Fitting a nanobody to an Erythrobacteraceae sulfotransferase domain-containing protein

The chemical problem at this site is a mixed surface: helices bearing aromatic, small nonpolar and acidic side chains lie beside loops with exposed backbone groups. A binder has to cover the greasy parts without stranding polar groups away from water. The target is a sulfotransferase domain-containing protein from Erythrobacteraceae, and the binder is a 116-residue nanobody. All structures and binding effects here are computed best guesses, not measurements.

Target sequence: MQKWRGSGRQKRSLLAADTDIVIEGFPRSANSWSVRVFAHWQRPRRLRIAHHQHSEAQVLAGVARGMPVILLLRDPADAVRSLNELDGTNLDWGLRRWIAFYRAAEQVIDKVVVATFAQATGDFGSVVKRVNERFGTEFAFGPTDDALFARITARMYDTGFPHAAREPRGAGGLPAMDPALLAAAQALYRRLAARAGAGPT

Starting nanobody: QVQLVESGGGLVRTGGSLRLSCAASGSTSIALLFKWYRQAPGLQREWIATIYPFGPPKYASSVEGRFTGSRENEETVYLYLNNLEPEDTAVYYCEVLLAETKQTYWGQGTQVTVSS

Co-folded model of the target and the binder:
Amino acid sequence: MQKWRGSGRQKRSLLAADTDIVIEGFPRSANSWSVRVFAHWQRPRRLRIAHHQHSEAQVLAGVARGMPVILLLRDPADAVRSLNELDGTNLDWGLRRWIAFYRAAEQVIDKVVVATFAQATGDFGSVVKRVNERFGTEFAFGPTDDALFARITARMYDTGFPHAAREPRGAGGLPAMDPALLAAAQALYRRLAARAGAGPT
Amino acid sequence: QVQLVESGGGLVRTGGSLRLSCAASGSTSIALLFKWYRQAPGLQREWIATIYPFGPPKYASSVEGRFTGSRENEETVYLYLNNLEPEDTAVYYCEVLLAETKQTYWGQGTQVTVSS
């Protein structure tokens, strides 16, 4: 377990010897939703989840240790634009970072459960079921219904998820993404989404 | 005081389109869920769509493929009604669940009439 190296939240989300599962994706890819839903279903058990490093290193380390891994995957244009809206991240830098993250994750794609944004938000129970089948675990899961959505989003709201303070970007709109970077990211997205078993969404 | 106002209803020919809107005012909190319902004369109120803060909306089978819900912002949602049929004639209601109060609120409804 790493000591205090950055924000206090990052310390609890770091991979450790007693980590039960890794849930990781590029920012804005249903990370908080997925972690909170997963944790909610395990109650009263308090599992240790590695998450929110947004780092391919944590994915690769989890795989190397034989841990269950959920790789969260959102359309790159959607994820990067959402990140820019949240904190002003440059669009082309965001696309390059997205590509780097998922190119690294692709090297271990046969050893993780891929969950698209639609799968994570629309039927996360099926994602957890696939984890159990793939890794021989017995994690609890249930329906992704309106009551669950209301409960989890209320908790996310209370902790500031949709209202994290950021300076607005200019009123004239956002710069266009580099078409070549976007095309490369979209091609990678389609390859990885095919490994989710539901096809691209 | 939270107030929910539906608008955008009207008279339209079969095959036509309308955009309904639902706006929550007087609230200082985020809407957790918006739901659309409709009630035809003499029938029970029918759920037709749920719009979440993120992720895809859900639809009743009777309207899937023809109706599209979207979220404009934290206080306003739309329901696009396409390829309307006479059986879509109803009063359309919006329901909102607010984060701060954890209560649901309803609007007065907006009339949609589809003529042949």

Numbering runs sequentially along each chain, not by an antibody scheme. In the starting CDR1, Ile30 rests on target Tyr157, Leu32 lies along a target helix, and Leu33 and Lys35 meet target Asp146. CDR2 contributes Tyr52, Pro53, Phe54 and Lys58. Each mutant is built on the running best, and its replacements carry forward only if it improves on that design.

The K35Y variant looks like a far worse predicted binder than the starting design. Binder Lys35 forms a salt bridge with target Asp146, and with tyrosine there the nanobody cannot be placed reliably. Losing the positive charge beside that carboxylate is the likely cause.

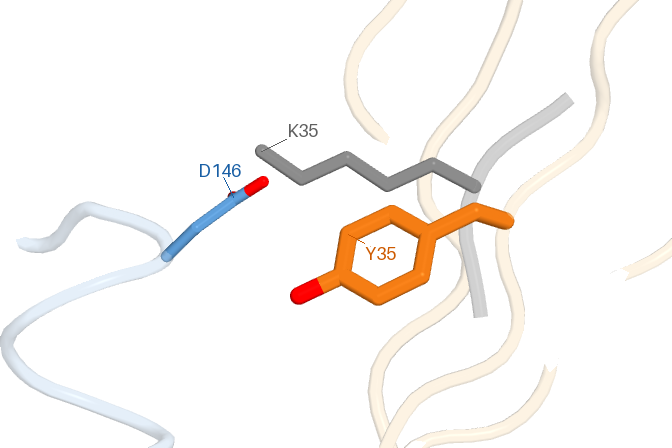
K35Y beside target Asp146, with the old side chain in gray, the new one in orange and the target in blue. Throughout, dashed lines are the polar contacts of just the one model drawn; only those that persist from model to model count as bonds in the text.

Computed against the running best, F54Q is strongly negative for binding. Binder Phe54 sits among target Trp33, Thr121, Phe149, Thr153 and Met156, while the glutamine version finds no dependable pose. A polar amide is presumably a poor substitute for a ring in this largely hydrophobic pocket.

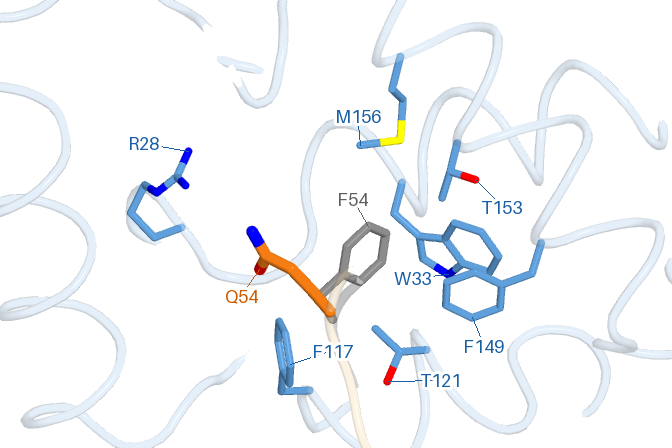
F54Q overlaid on the earlier pose, among target Trp33, Phe149 and Met156.

What T50I does to predicted binding is reduce it sharply. Binder Thr50 only grazes target Asp146, yet the mutant has no trustworthy placement. So slight a contact does not explain the loss, though isoleucine might crowd the polar groups around that aspartate.

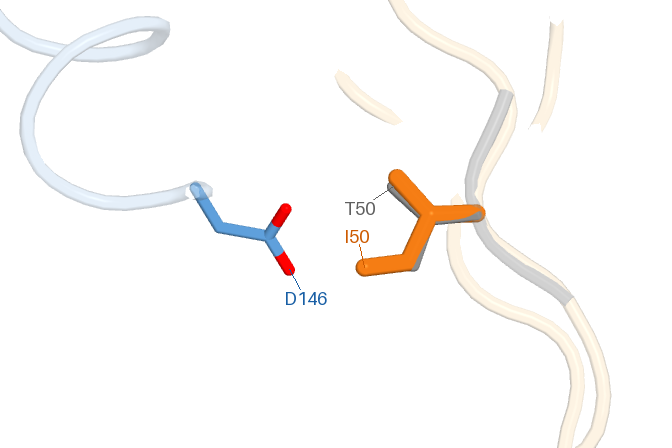
T50I overlaid on the earlier pose, near target Asp146.

The G55W+K58N variant is modelled as a far worse binder than the running best. Binder Gly55 lies just within reach of target Phe117 and Thr121, and binder Lys58 hydrogen bonds to the backbone of target Thr144. The mutant's pose is uncertain, and either the added bulk or the shortened donor could be responsible.

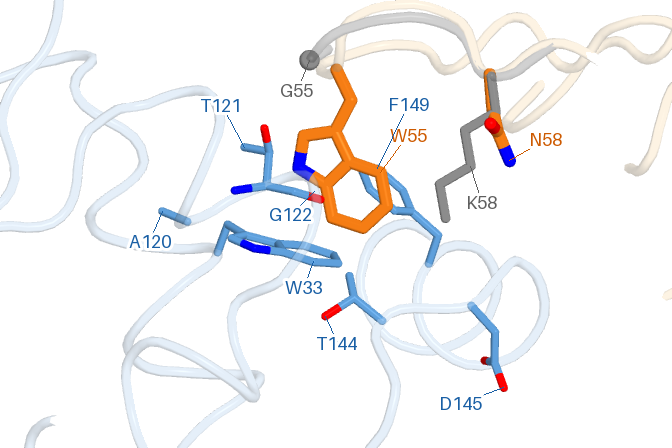
G55W+K58N overlaid on the earlier pose, with target Thr121, Thr144 and Phe149.

For L33F+Y52F, the computed outcome is negative for binding. Binder Leu33 and Tyr52 both lean on target Asp146, and the tyrosine also hydrogen bonds to it and contacts target Phe149. No clear pose emerges afterward. Removing the hydroxyl is a plausible cost, but it cannot be separated from enlarging Leu33.

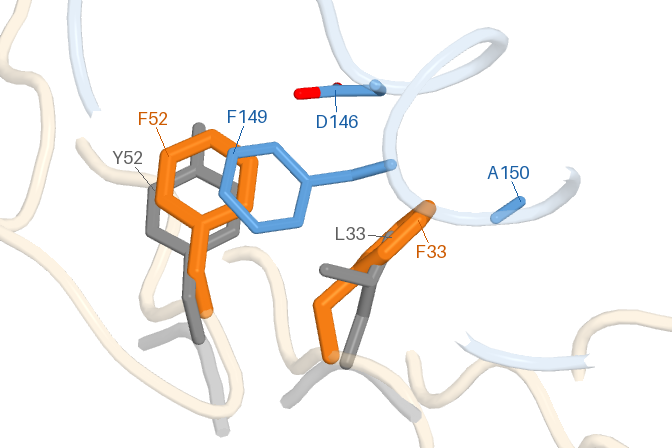
L33F+Y52F beside target Asp146, Phe149 and Ala150.

The expected effect of I30Y is to improve binding, and it becomes the running best. Binder Ile30 reaches only target Tyr157, whereas tyrosine spans Tyr157 and His163, suggesting that reach toward this loop pays. Elsewhere, binder Phe54 gains target Phe117, binder Pro56 gains target Ala118, and binder Lys102 pairs with target Asp158, although binder Leu32 loses target Ala150.

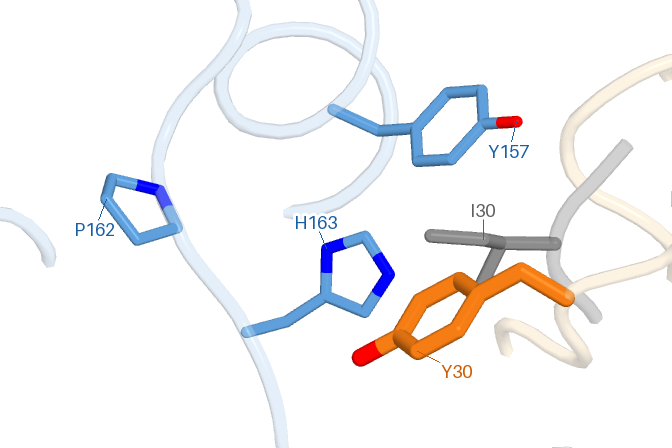
I30Y beside target Tyr157, Pro162 and His163.

The G55R variant looks like a worse predicted binder than the new running best. Where glycine hardly touches, arginine lies against target Thr121, Gly122 and Phe149 and hydrogen bonds to the Gly122 and Thr144 backbones. However, binder Lys58 trades its bond to target Thr144 for a salt bridge with Asp146, and binder Lys35 loses packing on that aspartate. The new contacts seem not to repay the rearrangement.

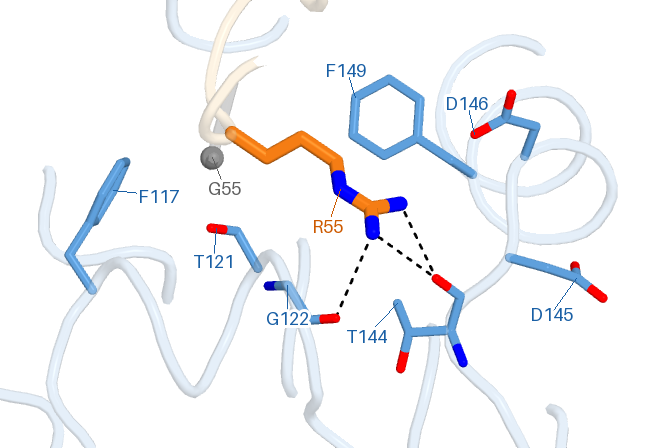
G55R among target Thr121, Gly122, Thr144 and Phe149.

Computed against the running best, Y30W+K58N is strongly negative for binding. Binder Tyr30 covers target Tyr157 and His163, and binder Lys58 holds the target Thr144 backbone, but the mutant cannot be positioned with confidence. Both mutants containing K58N fare badly, which casts suspicion on that replacement without isolating it.

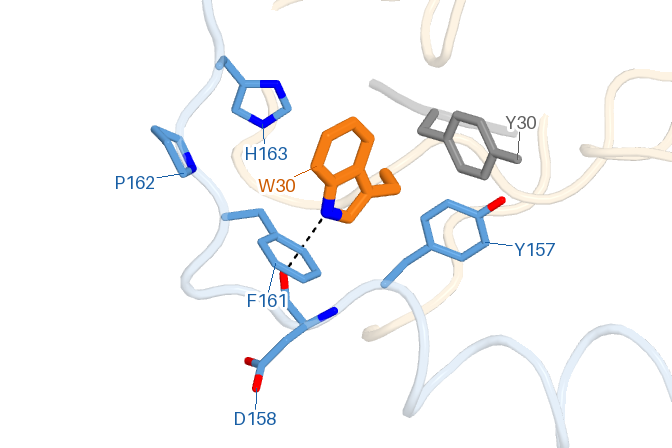
Y30W near target Tyr157, Phe161, Pro162 and His163.

What P53T+P56I does to predicted binding is essentially nothing, so neither replacement is kept. Binder Pro53 presses against target Phe149 and Thr153, while threonine only brushes these, Ala165 and Arg166. Binder Ile56 retains proline's contact with target Ala118 but drops Gly122. Neither proline appears indispensable, although opposing effects could cancel.

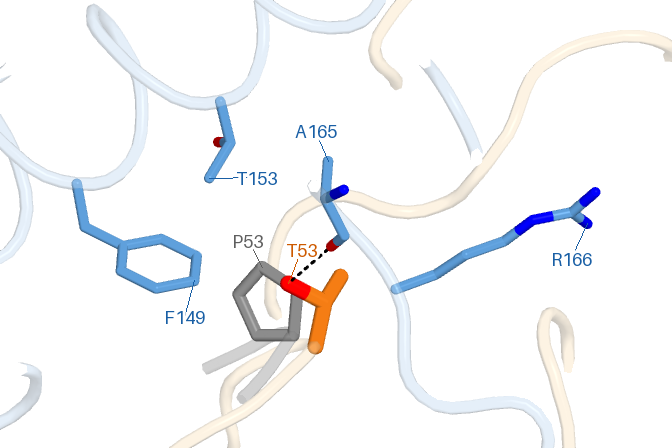
P53T near target Phe149, Thr153, Ala165 and Arg166.

The L33Y variant is modelled as a worse binder than the running best. Binder Leu33 by now makes only glancing contact with target Asp146, Phe149 and Ala150. Tyrosine settles onto Ala150, but binder Phe54 loses target Phe117, so the larger ring may disturb how CDR2 is seated.

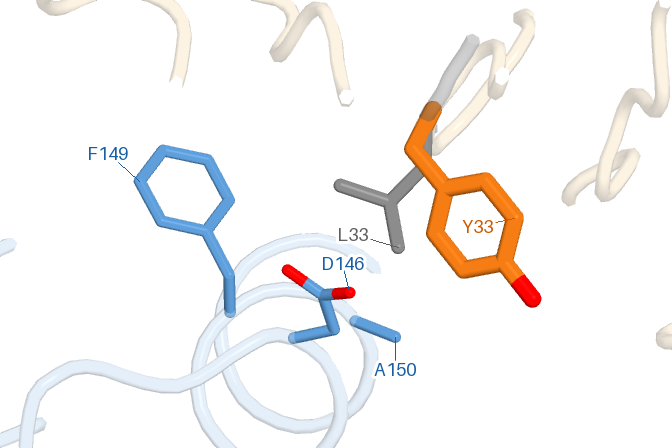
L33Y beside target Asp146, Phe149 and Ala150.

For L32V+L97R, the computed outcome is negative for binding. Binder Leu32 fits against target Thr153 and Ala154, whereas the shorter valine merely skims the helix. In CDR3, Arg97 stays as marginal to target Ala150 as leucine is. The salt bridge from binder Lys102 to target Asp158 also goes, as does packing by binder Lys35 and Ala99. Either replacement could be at fault.

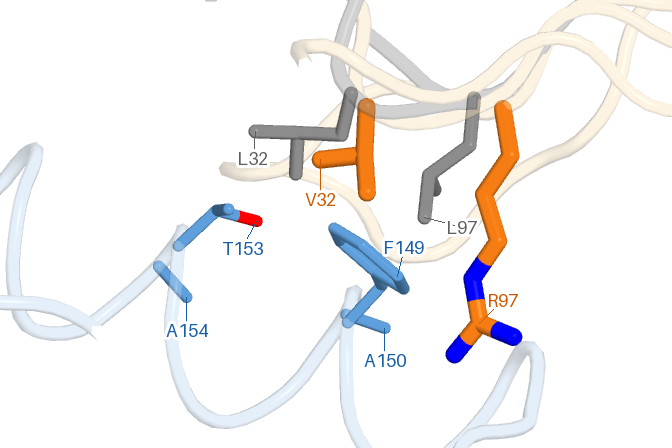
L32V+L97R along target Phe149, Ala150, Thr153 and Ala154.

The expected effect of L97Y is to reduce binding. Tyrosine turns binder Leu97's faint touch on target Ala150 into real packing, and binder Leu33 gains the same partner. These contacts do not explain the decline.

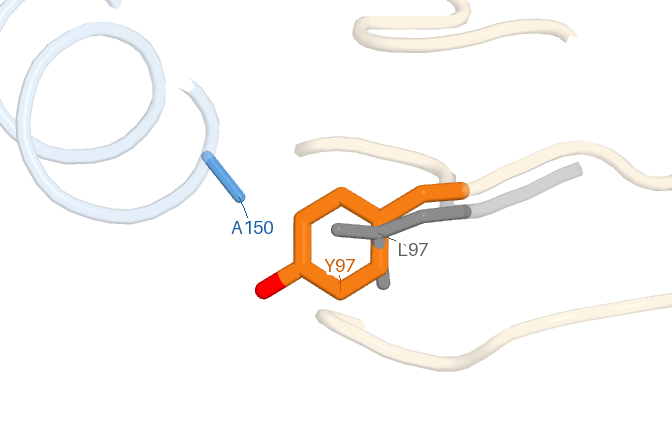
L97Y beside target Ala150.

The P53V variant looks like a better predicted binder, and valine joins Tyr30 in the running best. It keeps proline's contact with target Phe149 and gives up Thr153, while binder Leu97 closes onto target Ala150. The contacts offer no clear reason, but a compact hydrophobe without proline's backbone constraint may let CDR2 settle more comfortably.

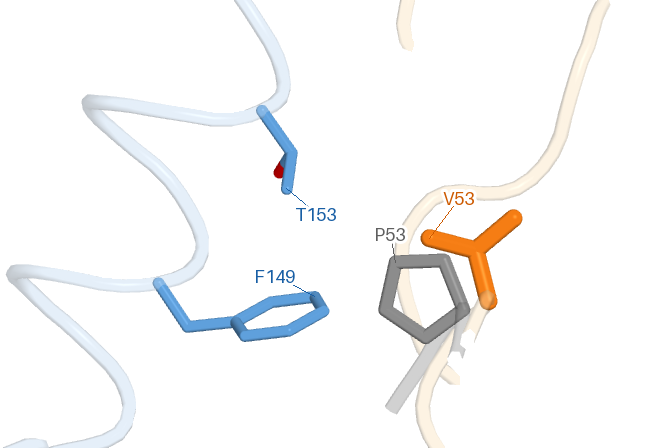
P53V beside target Phe149 and Thr153.

Computed against this running best, A99K is negative for binding. Binder Ala99, in CDR3, contacts target Tyr157, and lysine adds Ala154 and a salt bridge with Asp158. But the pose shifts: although binder Leu32 and Leu33 gain packing, binder Val53 and Phe54 both leave target Phe149, and Phe54 also loses target Thr153. The new ion pair apparently comes at the expense of the hydrophobic center.

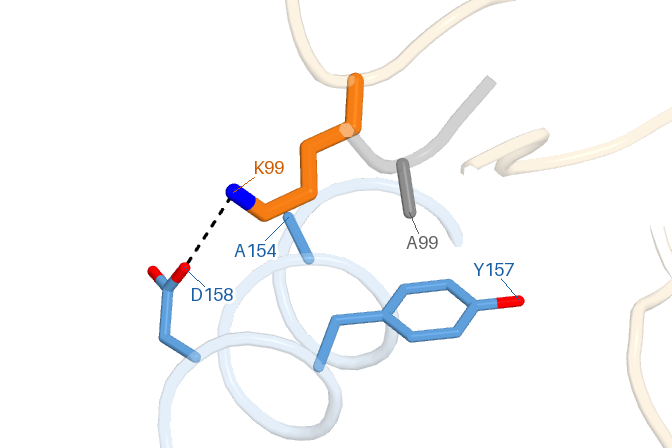
A99K beside target Ala154, Tyr157 and Asp158.

What Y30R+A99S does to predicted binding is improve it, and both replacements carry forward. Binder Tyr30 at this stage rests only on target Tyr157. Arginine lies along Tyr157 and His163 and hydrogen bonds to the Phe161 and Pro162 backbones, a natural job for a long chain tipped with donors. Binder Ser99 keeps alanine's contact with Tyr157, which also gains a backbone hydrogen bond from binder Ala31 and packing from binder Leu32. The binder's Lys102 salt bridge is lost. Arginine makes the more visible change, but the credit belongs to the pair.

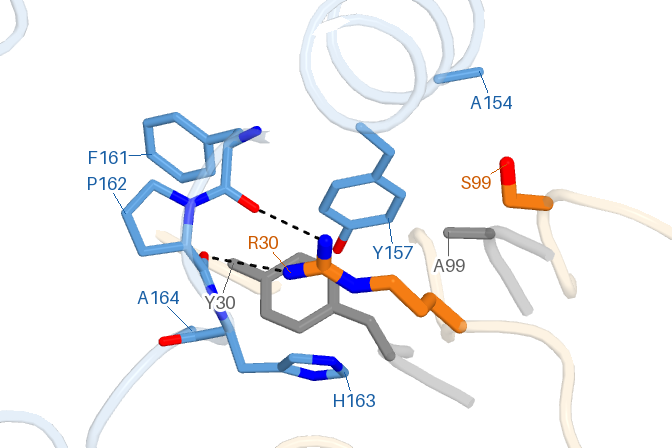
Y30R+A99S with target Tyr157, Phe161, Pro162 and His163.

The V53L variant is modelled as a far worse binder than the updated running best. Binder Val53 contacts target Phe149, and leucine extends further to Tyr157, His163 and Ala164. Meanwhile, binder Arg30 loses His163 and its bond to target Phe161. The longer side chain probably intrudes where the arginine meets the loop.

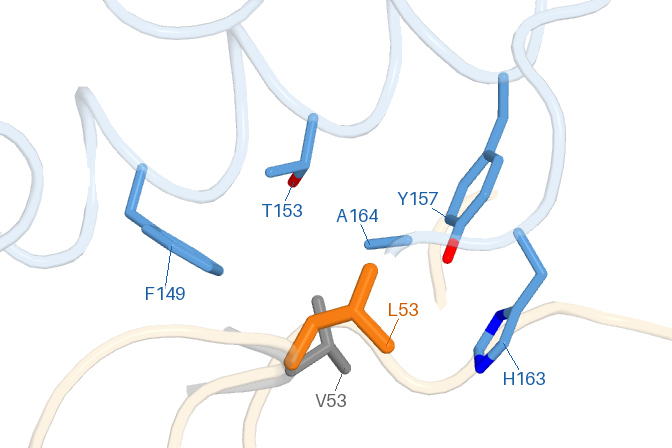
V53L among target Phe149, Tyr157, His163 and Ala164.

For F54E, the computed outcome is strongly negative for binding. Of the pocket surrounding binder Phe54, glutamate retains only target Met156. Binder Val53 slips from target Phe149 to Thr153, and binder Arg30 loses part of its hold on the loop. Together with F54Q, this suggests that the pocket tolerates polar substitutes poorly, whether charged or neutral.

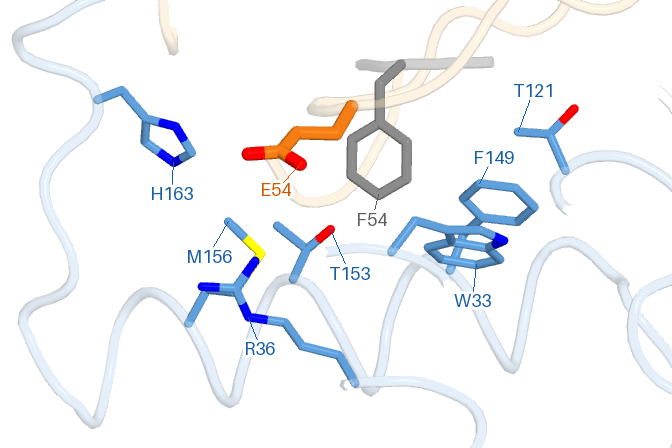
F54E among target Trp33, Thr121, Phe149, Thr153 and Met156.

The expected effect of K35R+K58W is to reduce binding sharply. The two binder lysines engage target Asp146 and the Thr144 backbone, and without them no reliable pose is found. Arginine keeps the charge with a different geometry, while tryptophan replaces a flexible donor with a bulky ring. Their individual costs are unknown.

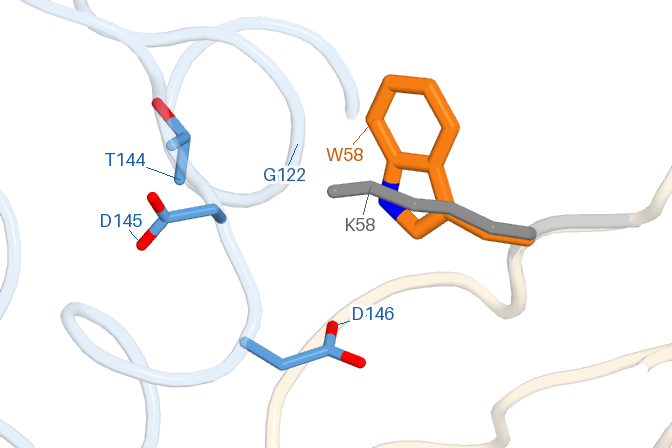
K58W overlaid on the earlier pose, near target Gly122, Thr144, Asp145 and Asp146.

The best design overall carries I30R+P53V+A99S relative to the start and is predicted to bind far better, with a confidently modelled interface.

Final nanobody: QVQLVESGGGLVRTGGSLRLSCAASGSTSRALLFKWYRQAPGLQREWIATIYVFGPPKYASSVEGRFTGSRENEETVYLYLNNLEPEDTAVYYCEVLLSETKQTYWGQGTQVTVSS

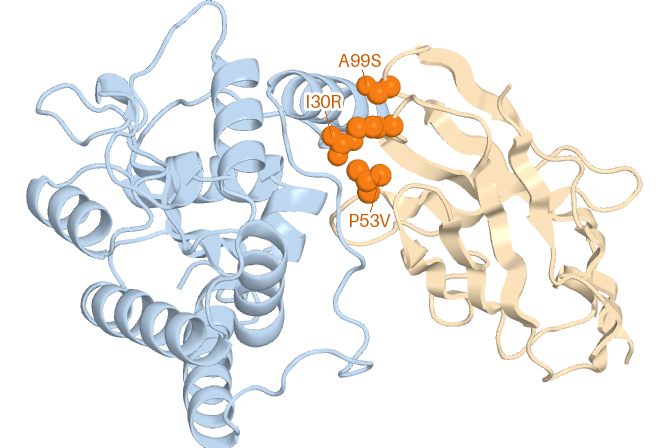
The final complex, with the target in pale blue, the binder in pale orange and side chains that differ from the start as orange spheres.

The predictions favor a hydrophobic center with polar anchors on either side. Binder Phe54 fills the pocket lined by target Trp33, Phe149 and Met156, with compact Val53 beside it and Leu32 along the helix. On one side, binder Lys35 and Tyr52 supply a positive charge and a hydroxyl to target Asp146, while binder Lys58 reaches the target Thr144 backbone. On the other, the favored combination is a long donor, binder Arg30, at the target loop from Phe161 to His163, and small binder Ser99 against target Tyr157. Framework residues Arg71, Glu72 and Glu74 add polar contacts from target His163 to Arg166, though no mutant tests them.

The predictions disfavor polar replacements at binder position 54, tyrosine in place of Lys35, isoleucine at 50, leucine at 53, and the larger side chains tried at 33, 55 and 97. They also argue against adding a charged contact, as arginine at 55 and lysine at 99 do, when it unseats interactions already in place.